Designing an antibody against an archaeal MPN domain

A glutamate sat just short of the target's C-terminus, its negative charge facing heavy-chain tyrosine, histidine and lysine side chains of the starting antibody Fv. The target was an MPN domain-containing protein from unclassified Theionarchaea. All structures here came from modelling, and all effects on binding were predicted by evaluating the modelled interfaces, with nothing measured.

Target sequence: MFLNQEQFRVILLDSKKRLIRTCIVSIGSLNAATVHPRDVYRPAITYGAASLILVHNHPSGDPTPSDQDILLAQQLYMCGSILDITVSDHAIIGTEGFVCLKEQELI

Starting design: VH: QVQLVQSGAEVKKPGASVKVSCKASGYTFLVGYMHWVRQAPGQGLEWIGKIEPLERDTHFNQKFEDRATLTVDRSTSTVYMELSSLRSEDTAVYYCAKLGSIRSHYWGQGTTVTVSS VL: DIQMTQSPSSLSASVGDRVTITCRTSGNIGKYLAWYQQKPGKAPKLLIYNANNLADAVPSRFSGSGSGTDYTLTISSLQPEDFATYYCQHTYGSPSTFGGGTKVEIK

Folding the sequences together gives this model.
């Protein structure tokens, strides 16, 4: 993904893990001030998602998560647990690879 | 700063059970997995299992599945590992650990469990 | 279950030597491999994560490489504090397993 800004997206899945849709939640510097749980979960609730996958990119091309990425991902993961809309994973996309935070046990 | 503080040494007879505690601080306790690993005298590291405090989701090494129980007290940020039907081969140092691939890589100080008649 | 074969089981070396330790897996683990250092009476300490990333505060003389089923830990110039036992571990799914260890001793 060759973006000059960070984008945060949510992939909404139904109860059979089929794609409902992909929504762009935020463009620009990502943190708790620019990515709010309500902006992730509003479309999830609206479209009746059973689970979701979180995705964002790093314009640098390095998919290594920052401390702020981890804190945001943890916050959103805990919100999903409360709402029973499971966050299946959170992927950070770089130029030639990606990091899946759930697989890395960061969420 | 992250700390994992384990309960003290235990001496048990064969057939008994042991419950080792691991109190966590300095990170988001509910998220991610707490792992349990043991090391018998002069031996290598052996993975026992893991638990996610938020969902209480557990995974075990098949070797321990019938005898090991992992539980959590969320109010005290404490994870417990219980091993039943102890044998002399269970004599080991037991560690709790945050085993991350990027960030979470902290170990408790270890709890020595001695099983002798 | 993925089995980890670590070699050698022990080696003798002098300060300043280059030391290489290998870890072979029974199946592809996608670089989900960590290296640990353990001194007697102490908990293991993380050296390398994701096969080739140096952990915080670990000296640059330590490096990791490999992919698929073959992984290597290298100490470029052995120091007195590096005499210890080294373990590899995969975190590709469950169960997670450790290699048998490599004891690095003073020649």

Numbering ran sequentially along each chain; antibody residues are marked heavy or light, and unmarked residues belong to the target. That glutamate was E105, in a tail running on through L106 to I107. Just before it came helical K102, E103 and Q104, while another helix presented Q74, Y77, M78 and S81. Heavy CDR-H1 and CDR-H2 covered this second helix and E105, heavy CDR-H3 reached Q104, L106 and the region around P65, and the light chain met E103 and Q104. A script chose the replacements, always building on the best design so far.

1. Heavy L54Y/G100D was predicted to bind far worse than the start. Heavy L54, in CDR-H2, had rested against Y77, M78 and S81, while heavy G100, in CDR-H3, had only grazed Q104. The variant could not be placed reliably on the target. A bulky ring against the helix or a charge in place of glycine might have been responsible.

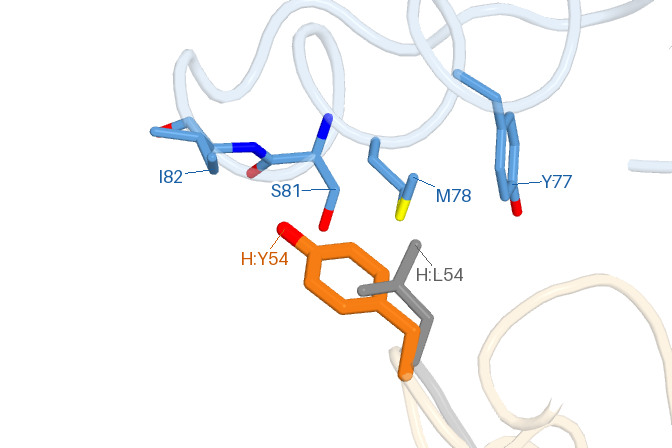
Heavy L54Y is laid onto the earlier pose beside Y77, M78 and S81, with the old side chain gray, the new one orange and target residues blue. Here and below, any dashes link polar atoms that lie close in one sampled model; the text follows the consensus of the predictions, so the two can differ.

2. With heavy G32M/K50T and light Y32T, predicted affinity fell sharply. Heavy K50 had formed a salt bridge with E105, light Y32 had hydrogen-bonded to E103 and leaned on Q104, and heavy G32 had lain close to the tail. No dependable pose emerged. Threonine could not supply lysine's charge, a plausible cost, though the three replacements could not be separated.

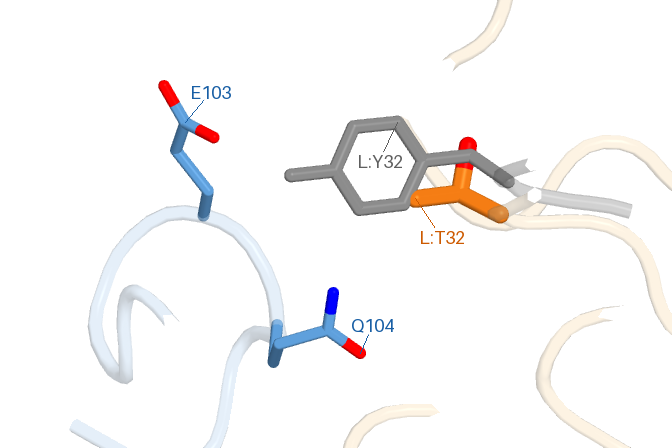
Light Y32T is overlaid on the earlier pose, near E103 and Q104.

3. Heavy G32W/E55I came out behind in the prediction. The tryptophan, in CDR-H1, packed against L106 and I107, but the isoleucine, in CDR-H2, could not keep the glutamate's hydrogen bond to S81. Despite new contacts with K102, heavy V31 lost I107, and heavy I102 lost P65 and Q104. The large ring may have gained its packing by displacing its neighbours.

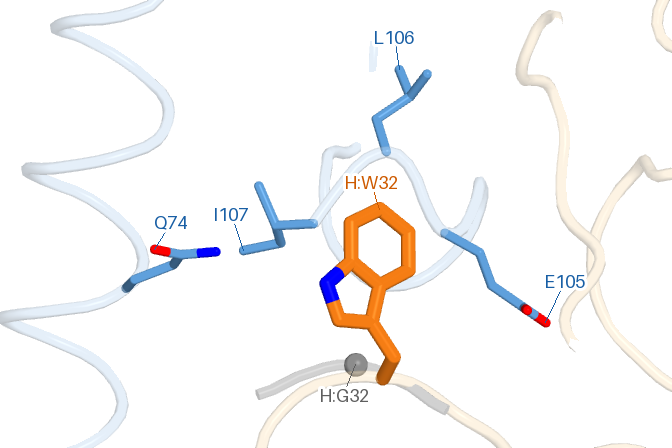
Heavy G32W is shown with Q74, E105, L106 and I107.

4. Predicted binding was also weaker for heavy G32F/L99R. Phenylalanine settled against L106 and I107, and arginine made a salt bridge with E105, which the leucine had hardly reached. Further along CDR-H3, however, heavy I102 left Q104, and heavy R103 lost both I70 and its salt bridge with D67. The new contacts apparently did not repay that disturbance.

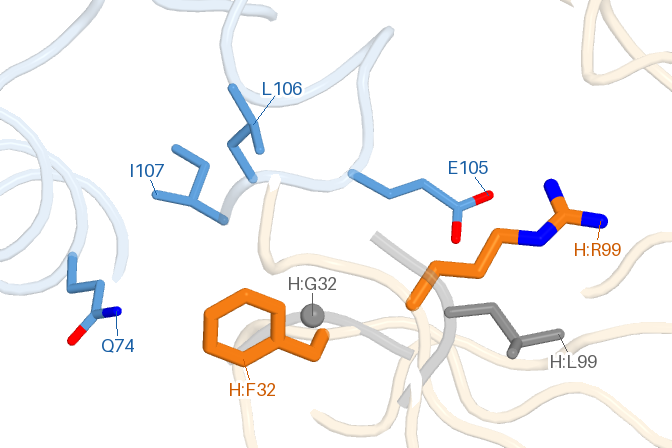
Heavy G32F/L99R is shown with Q74, E105, L106 and I107.

5. Heavy Y33Q/E55F fell far behind in the prediction. Heavy Y33 had laid its ring against E105, and heavy E55 had hydrogen-bonded to S81. Glutamine offered no ring and phenylalanine no polar group, so both interactions were probably at risk, but the pose was too uncertain to tell.

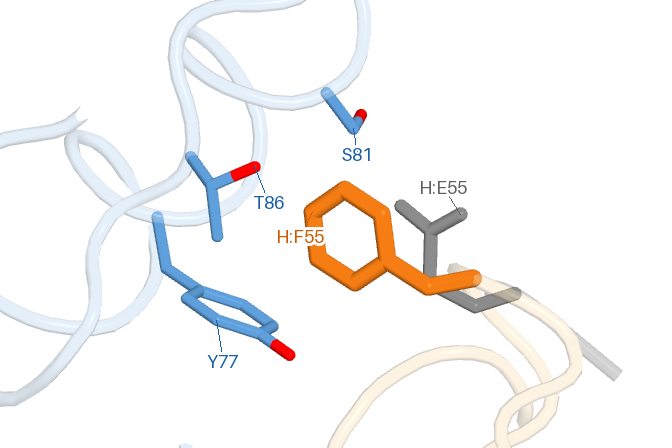
Heavy E55F is shown near Y77, S81 and T86.

6. Heavy V31M/S101G was predicted to bind better and became the best design so far. Methionine kept valine's packing on Q74, Y77 and M78, though not I107, and neighbouring heavy L30 gained M78. Glycine gave up serine's hydrogen bond to Q104, and heavy R103 left I70. A flexible hydrophobic side chain may have suited the helix, or glycine may have eased the fit of CDR-H3; neither was tested alone.

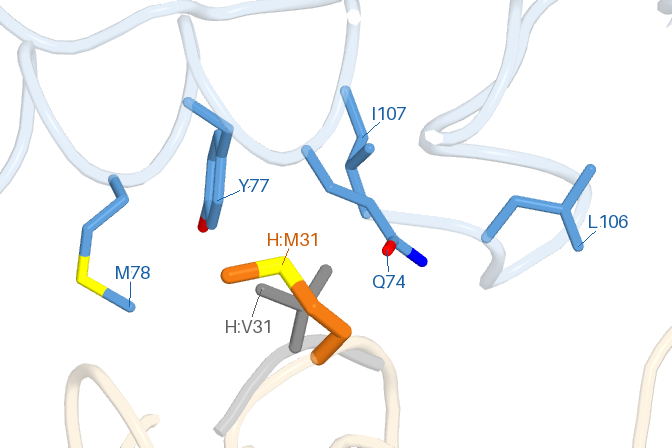
Heavy V31M is shown with Q74, Y77, M78, L106 and I107.

7. Predicted affinity fell with heavy Y33H/E52I. Histidine still packed on E105 and added a hydrogen bond to the I107 backbone. Isoleucine, however, lost what heavy E52 had provided: a salt bridge to K102, and packing and hydrogen bonding with Y77. Heavy E55 took over those polar partners but abandoned S81, and heavy R103 lost D67. One acid seemed unable to do the work of two.

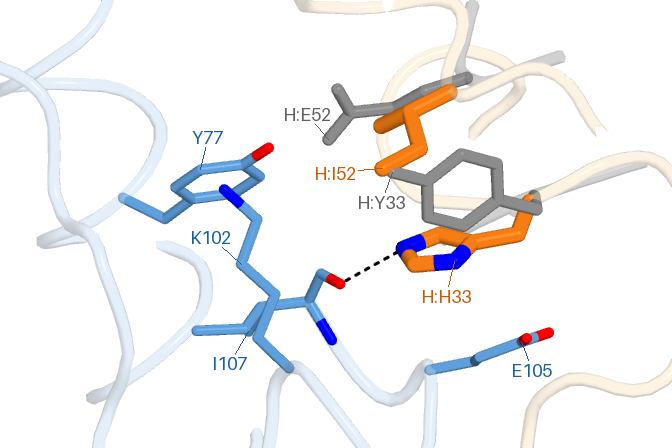
Heavy Y33H/E52I is shown with Y77, K102, E105 and I107.

8. Heavy Y33R with light Y32G was predicted to bind much worse. The two tyrosines had packed against E105 and Q104, respectively. Arginine might in principle have paired with E105, but no credible pose was found, and removing both rings may have cost too much contact surface.

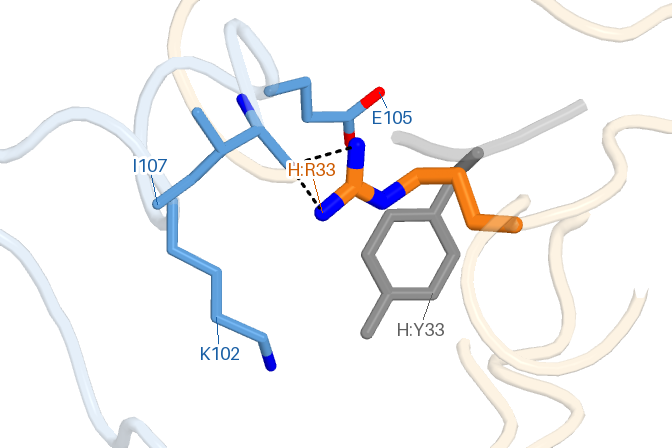
Heavy Y33R is shown near K102, E105 and I107.

9. For heavy E52D/L54F, predicted binding was far weaker, again without a reliable pose. Aspartate kept the charge but may have been too short to reach Y77 and K102. Phenylalanine, like the earlier tyrosine, put a rigid ring where leucine had fitted against Y77, M78 and S81.

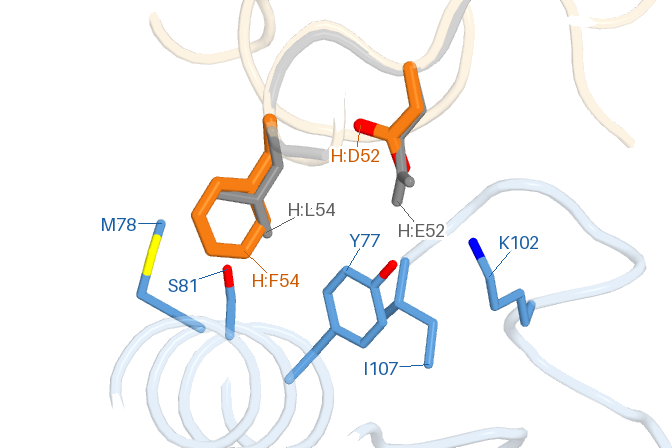
Heavy E52D/L54F is laid onto the earlier pose, with Y77, M78, S81 and K102.

10. Heavy H35D/G100N came out far behind in the prediction. The antibody adopted a different pose, in which aspartate had no lasting target contact and asparagine only brushed E105 and L106. Heavy H35 had hydrogen-bonded to E105, so an acid in its place plausibly repelled that glutamate.

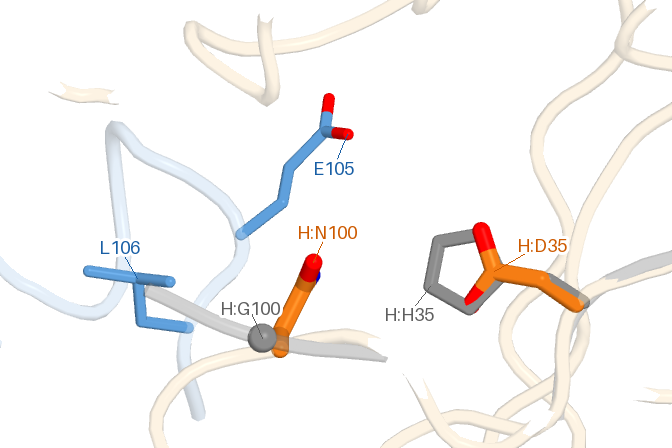
Heavy H35D/G100N is shown near E105 and L106, with the old binder laid onto the new pose.

11. Heavy L30F/I102S was predicted to bind worse. Phenylalanine only skimmed Y77 and M78, where leucine had packed on M78. Serine gave up isoleucine's contacts with P65 and Q104 and just grazed L106. Heavy G32 gained a backbone hydrogen bond with I107, but heavy E52 lost its Y77 packing and K102 salt bridge, and heavy E55 lost S81, suggesting a loosened hold on the helix.

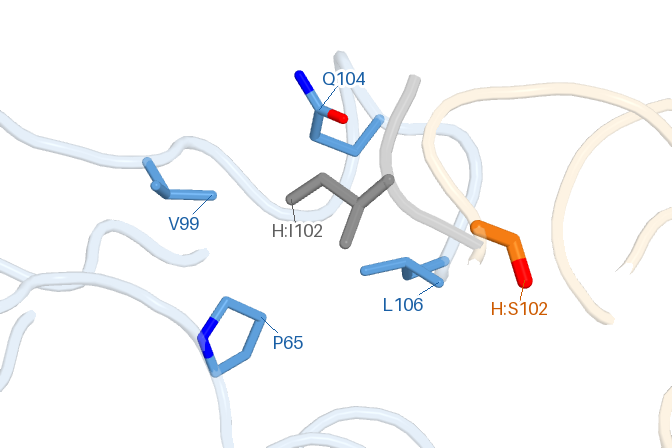
Heavy I102S is shown with P65, V99, Q104 and L106.

12. Predicted affinity dropped with heavy L99G/G101N/I102P, all in CDR-H3. Glycine and asparagine made only glancing contacts, as their predecessors had. Proline packed on L106 but lost P65 and Q104, including a backbone hydrogen bond to the latter. These replacements altered the loop's flexibility together, perhaps favouring a less suitable shape.

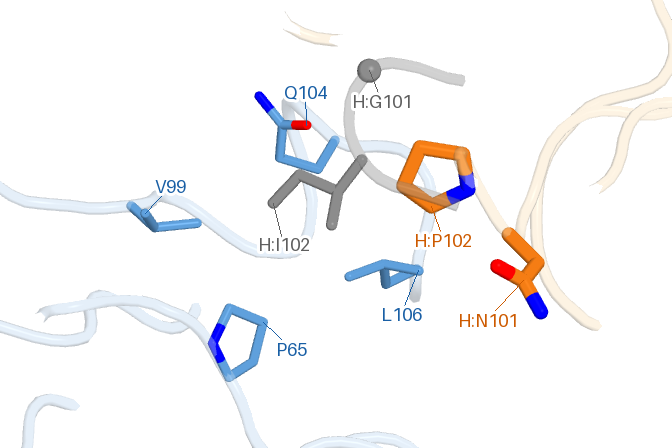
Heavy G101N/I102P is shown with P65, V99, Q104 and L106.

13. Heavy G32P/Y33W/L54F had much weaker predicted binding. Proline packed on I107 and tryptophan kept the contact with E105, but the pose shifted. Phenylalanine held Y77 and S81 without M78, and heavy M31 lost both Y77 and M78. The added bulk seemed to have pushed the antibody out of register with the helix.

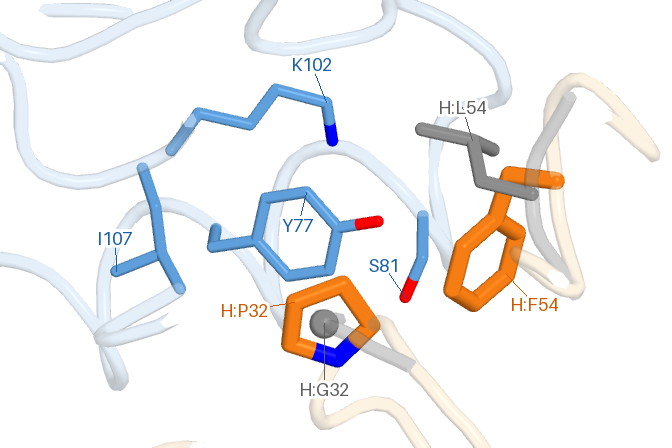
Heavy G32P/L54F is shown with Y77, S81, K102 and I107, the old binder laid onto the new pose.

14. Heavy I102S with light A55G/P95T came out ahead in the prediction and was carried forward. As in variant 11, serine shed the P65 and Q104 contacts, and heavy G32 gained its backbone hydrogen bond with I107. This time heavy E52 and E55 kept their partners, hinting that heavy L30F had caused the earlier loss. Neither light position made steady target contact before or after, so contacts could not explain any share they had in the gain.

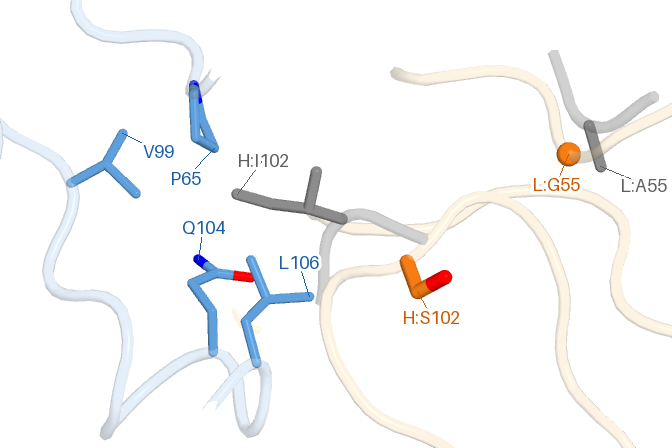
Heavy I102S and light A55G are shown, with target residues P65, V99, Q104 and L106.

15. Predicted affinity fell steeply with heavy T28A/L54Q and light Y32R. Alanine lost threonine's faint contact with Q74. Arginine still met Q104 and hydrogen-bonded to the E103 backbone. Glutamine hydrogen-bonded to S81 but gave up leucine's packing on the helix, while heavy E52 lost its Y77 packing and heavy E55 its S81 bond. A polar group was probably a poor exchange for that hydrophobic contact.

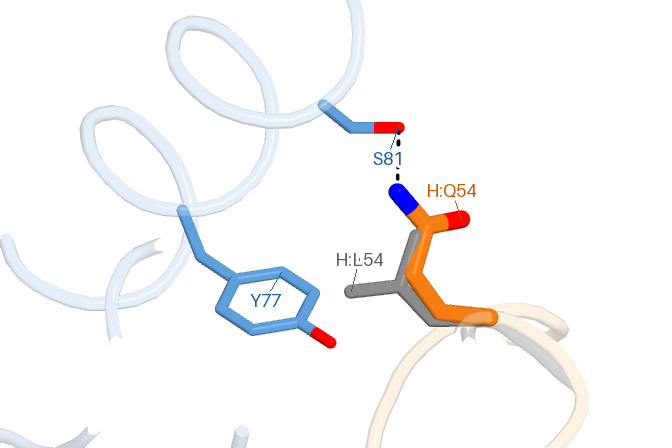
Heavy L54Q is shown near Y77 and S81, with the old binder laid onto the new pose.

16. Heavy L30R/G101K was predicted to bind far worse. Arginine still packed on M78. Lysine kept the backbone hydrogen bond that glycine by now made with Q104 and added packing there, and light Y32 also bonded to Q104. Yet CDR-H2 slipped: heavy E52 lost its Y77 packing, heavy L54 lost M78, and heavy E55 lost S81. The resemblance to variant 11 suggested that replacing heavy L30 unsettled this region.

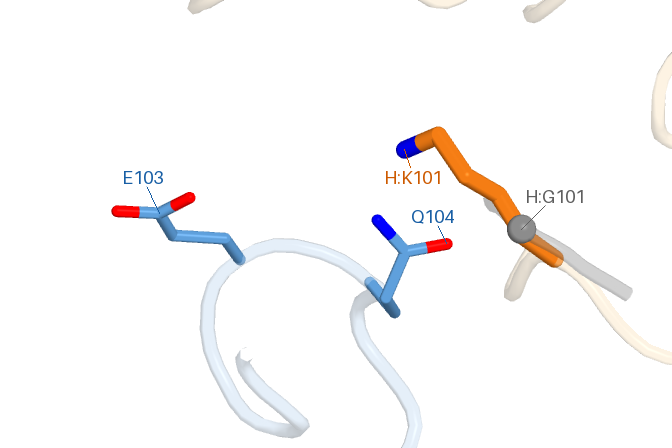
Heavy G101K is shown with E103 and Q104.

17. With heavy T28N and light Y32L, predicted binding was stronger, making this the best design so far. Asparagine grazed Q74 just as threonine had. Leucine, in CDR-L1, kept the packing on E103 but gave up tyrosine's hydrogen bond to it and the contact with Q104, while heavy M31 lost M78. These contacts did not explain the gain.

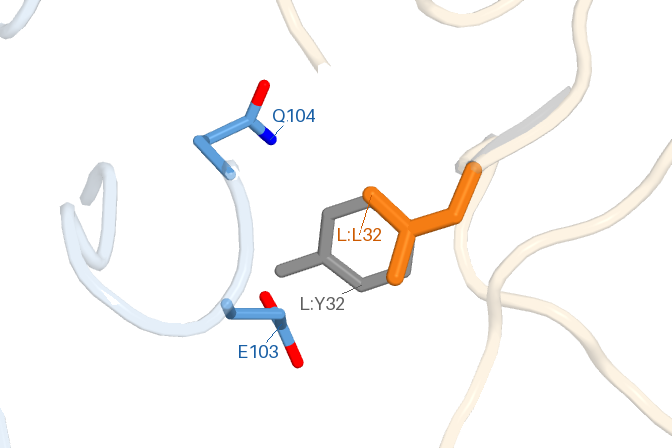
Light Y32L is shown with E103 and Q104.

Variant 17 was the overall best, predicted to bind far better than the start, with a confidently modelled interface. It carried heavy T28N/V31M/S101G/I102S and light Y32L/A55G/P95T.

Final design: VH: QVQLVQSGAEVKKPGASVKVSCKASGYNFLMGYMHWVRQAPGQGLEWIGKIEPLERDTHFNQKFEDRATLTVDRSTSTVYMELSSLRSEDTAVYYCAKLGGSRSHYWGQGTTVTVSS VL: DIQMTQSPSSLSASVGDRVTITCRTSGNIGKLLAWYQQKPGKAPKLLIYNANNLGDAVPSRFSGSGSGTDYTLTISSLQPEDFATYYCQHTYGSTSTFGGGTKVEIK

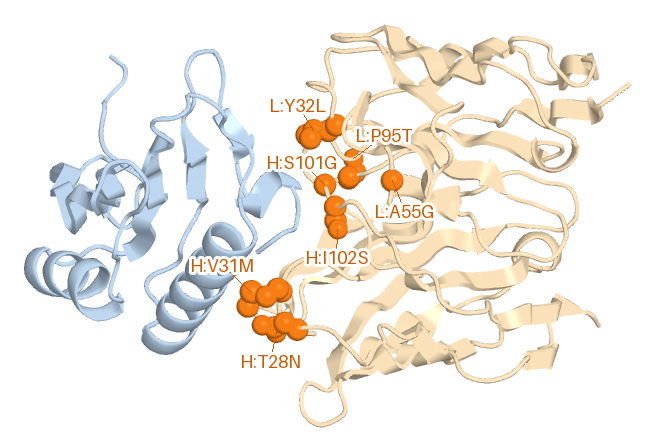
The final complex is shown with the target pale blue, the binder pale orange and side chains that differ from the start as orange spheres.

What, then, did this target want? Replacements always came in groups, so preferences at single positions remained inferences. On the helix bearing Y77 and M78, the predictions favoured non-aromatic hydrophobic side chains: leucine at heavy 30 and 54, and methionine at heavy 31. Beside them they favoured full-length acids, heavy E52 for Y77 and K102 and heavy E55 for S81. Around E105 they favoured the ring of heavy Y33, the hydrogen bond of heavy H35 and the positive charge of heavy K50.

Along the target's final residues, the predictions favoured small side chains and backbone pairing, with heavy G32 bonding to I107, heavy G101 bonding to Q104, and serine next door at heavy 102. Light L32 packed on E103 and light N50 hydrogen-bonded to Q104. The predictions argued against any larger residue tried at heavy 32, rings or glutamine at heavy 54, an acid facing E105, and extra contacts gained at the expense of CDR-H2's hold on the helix.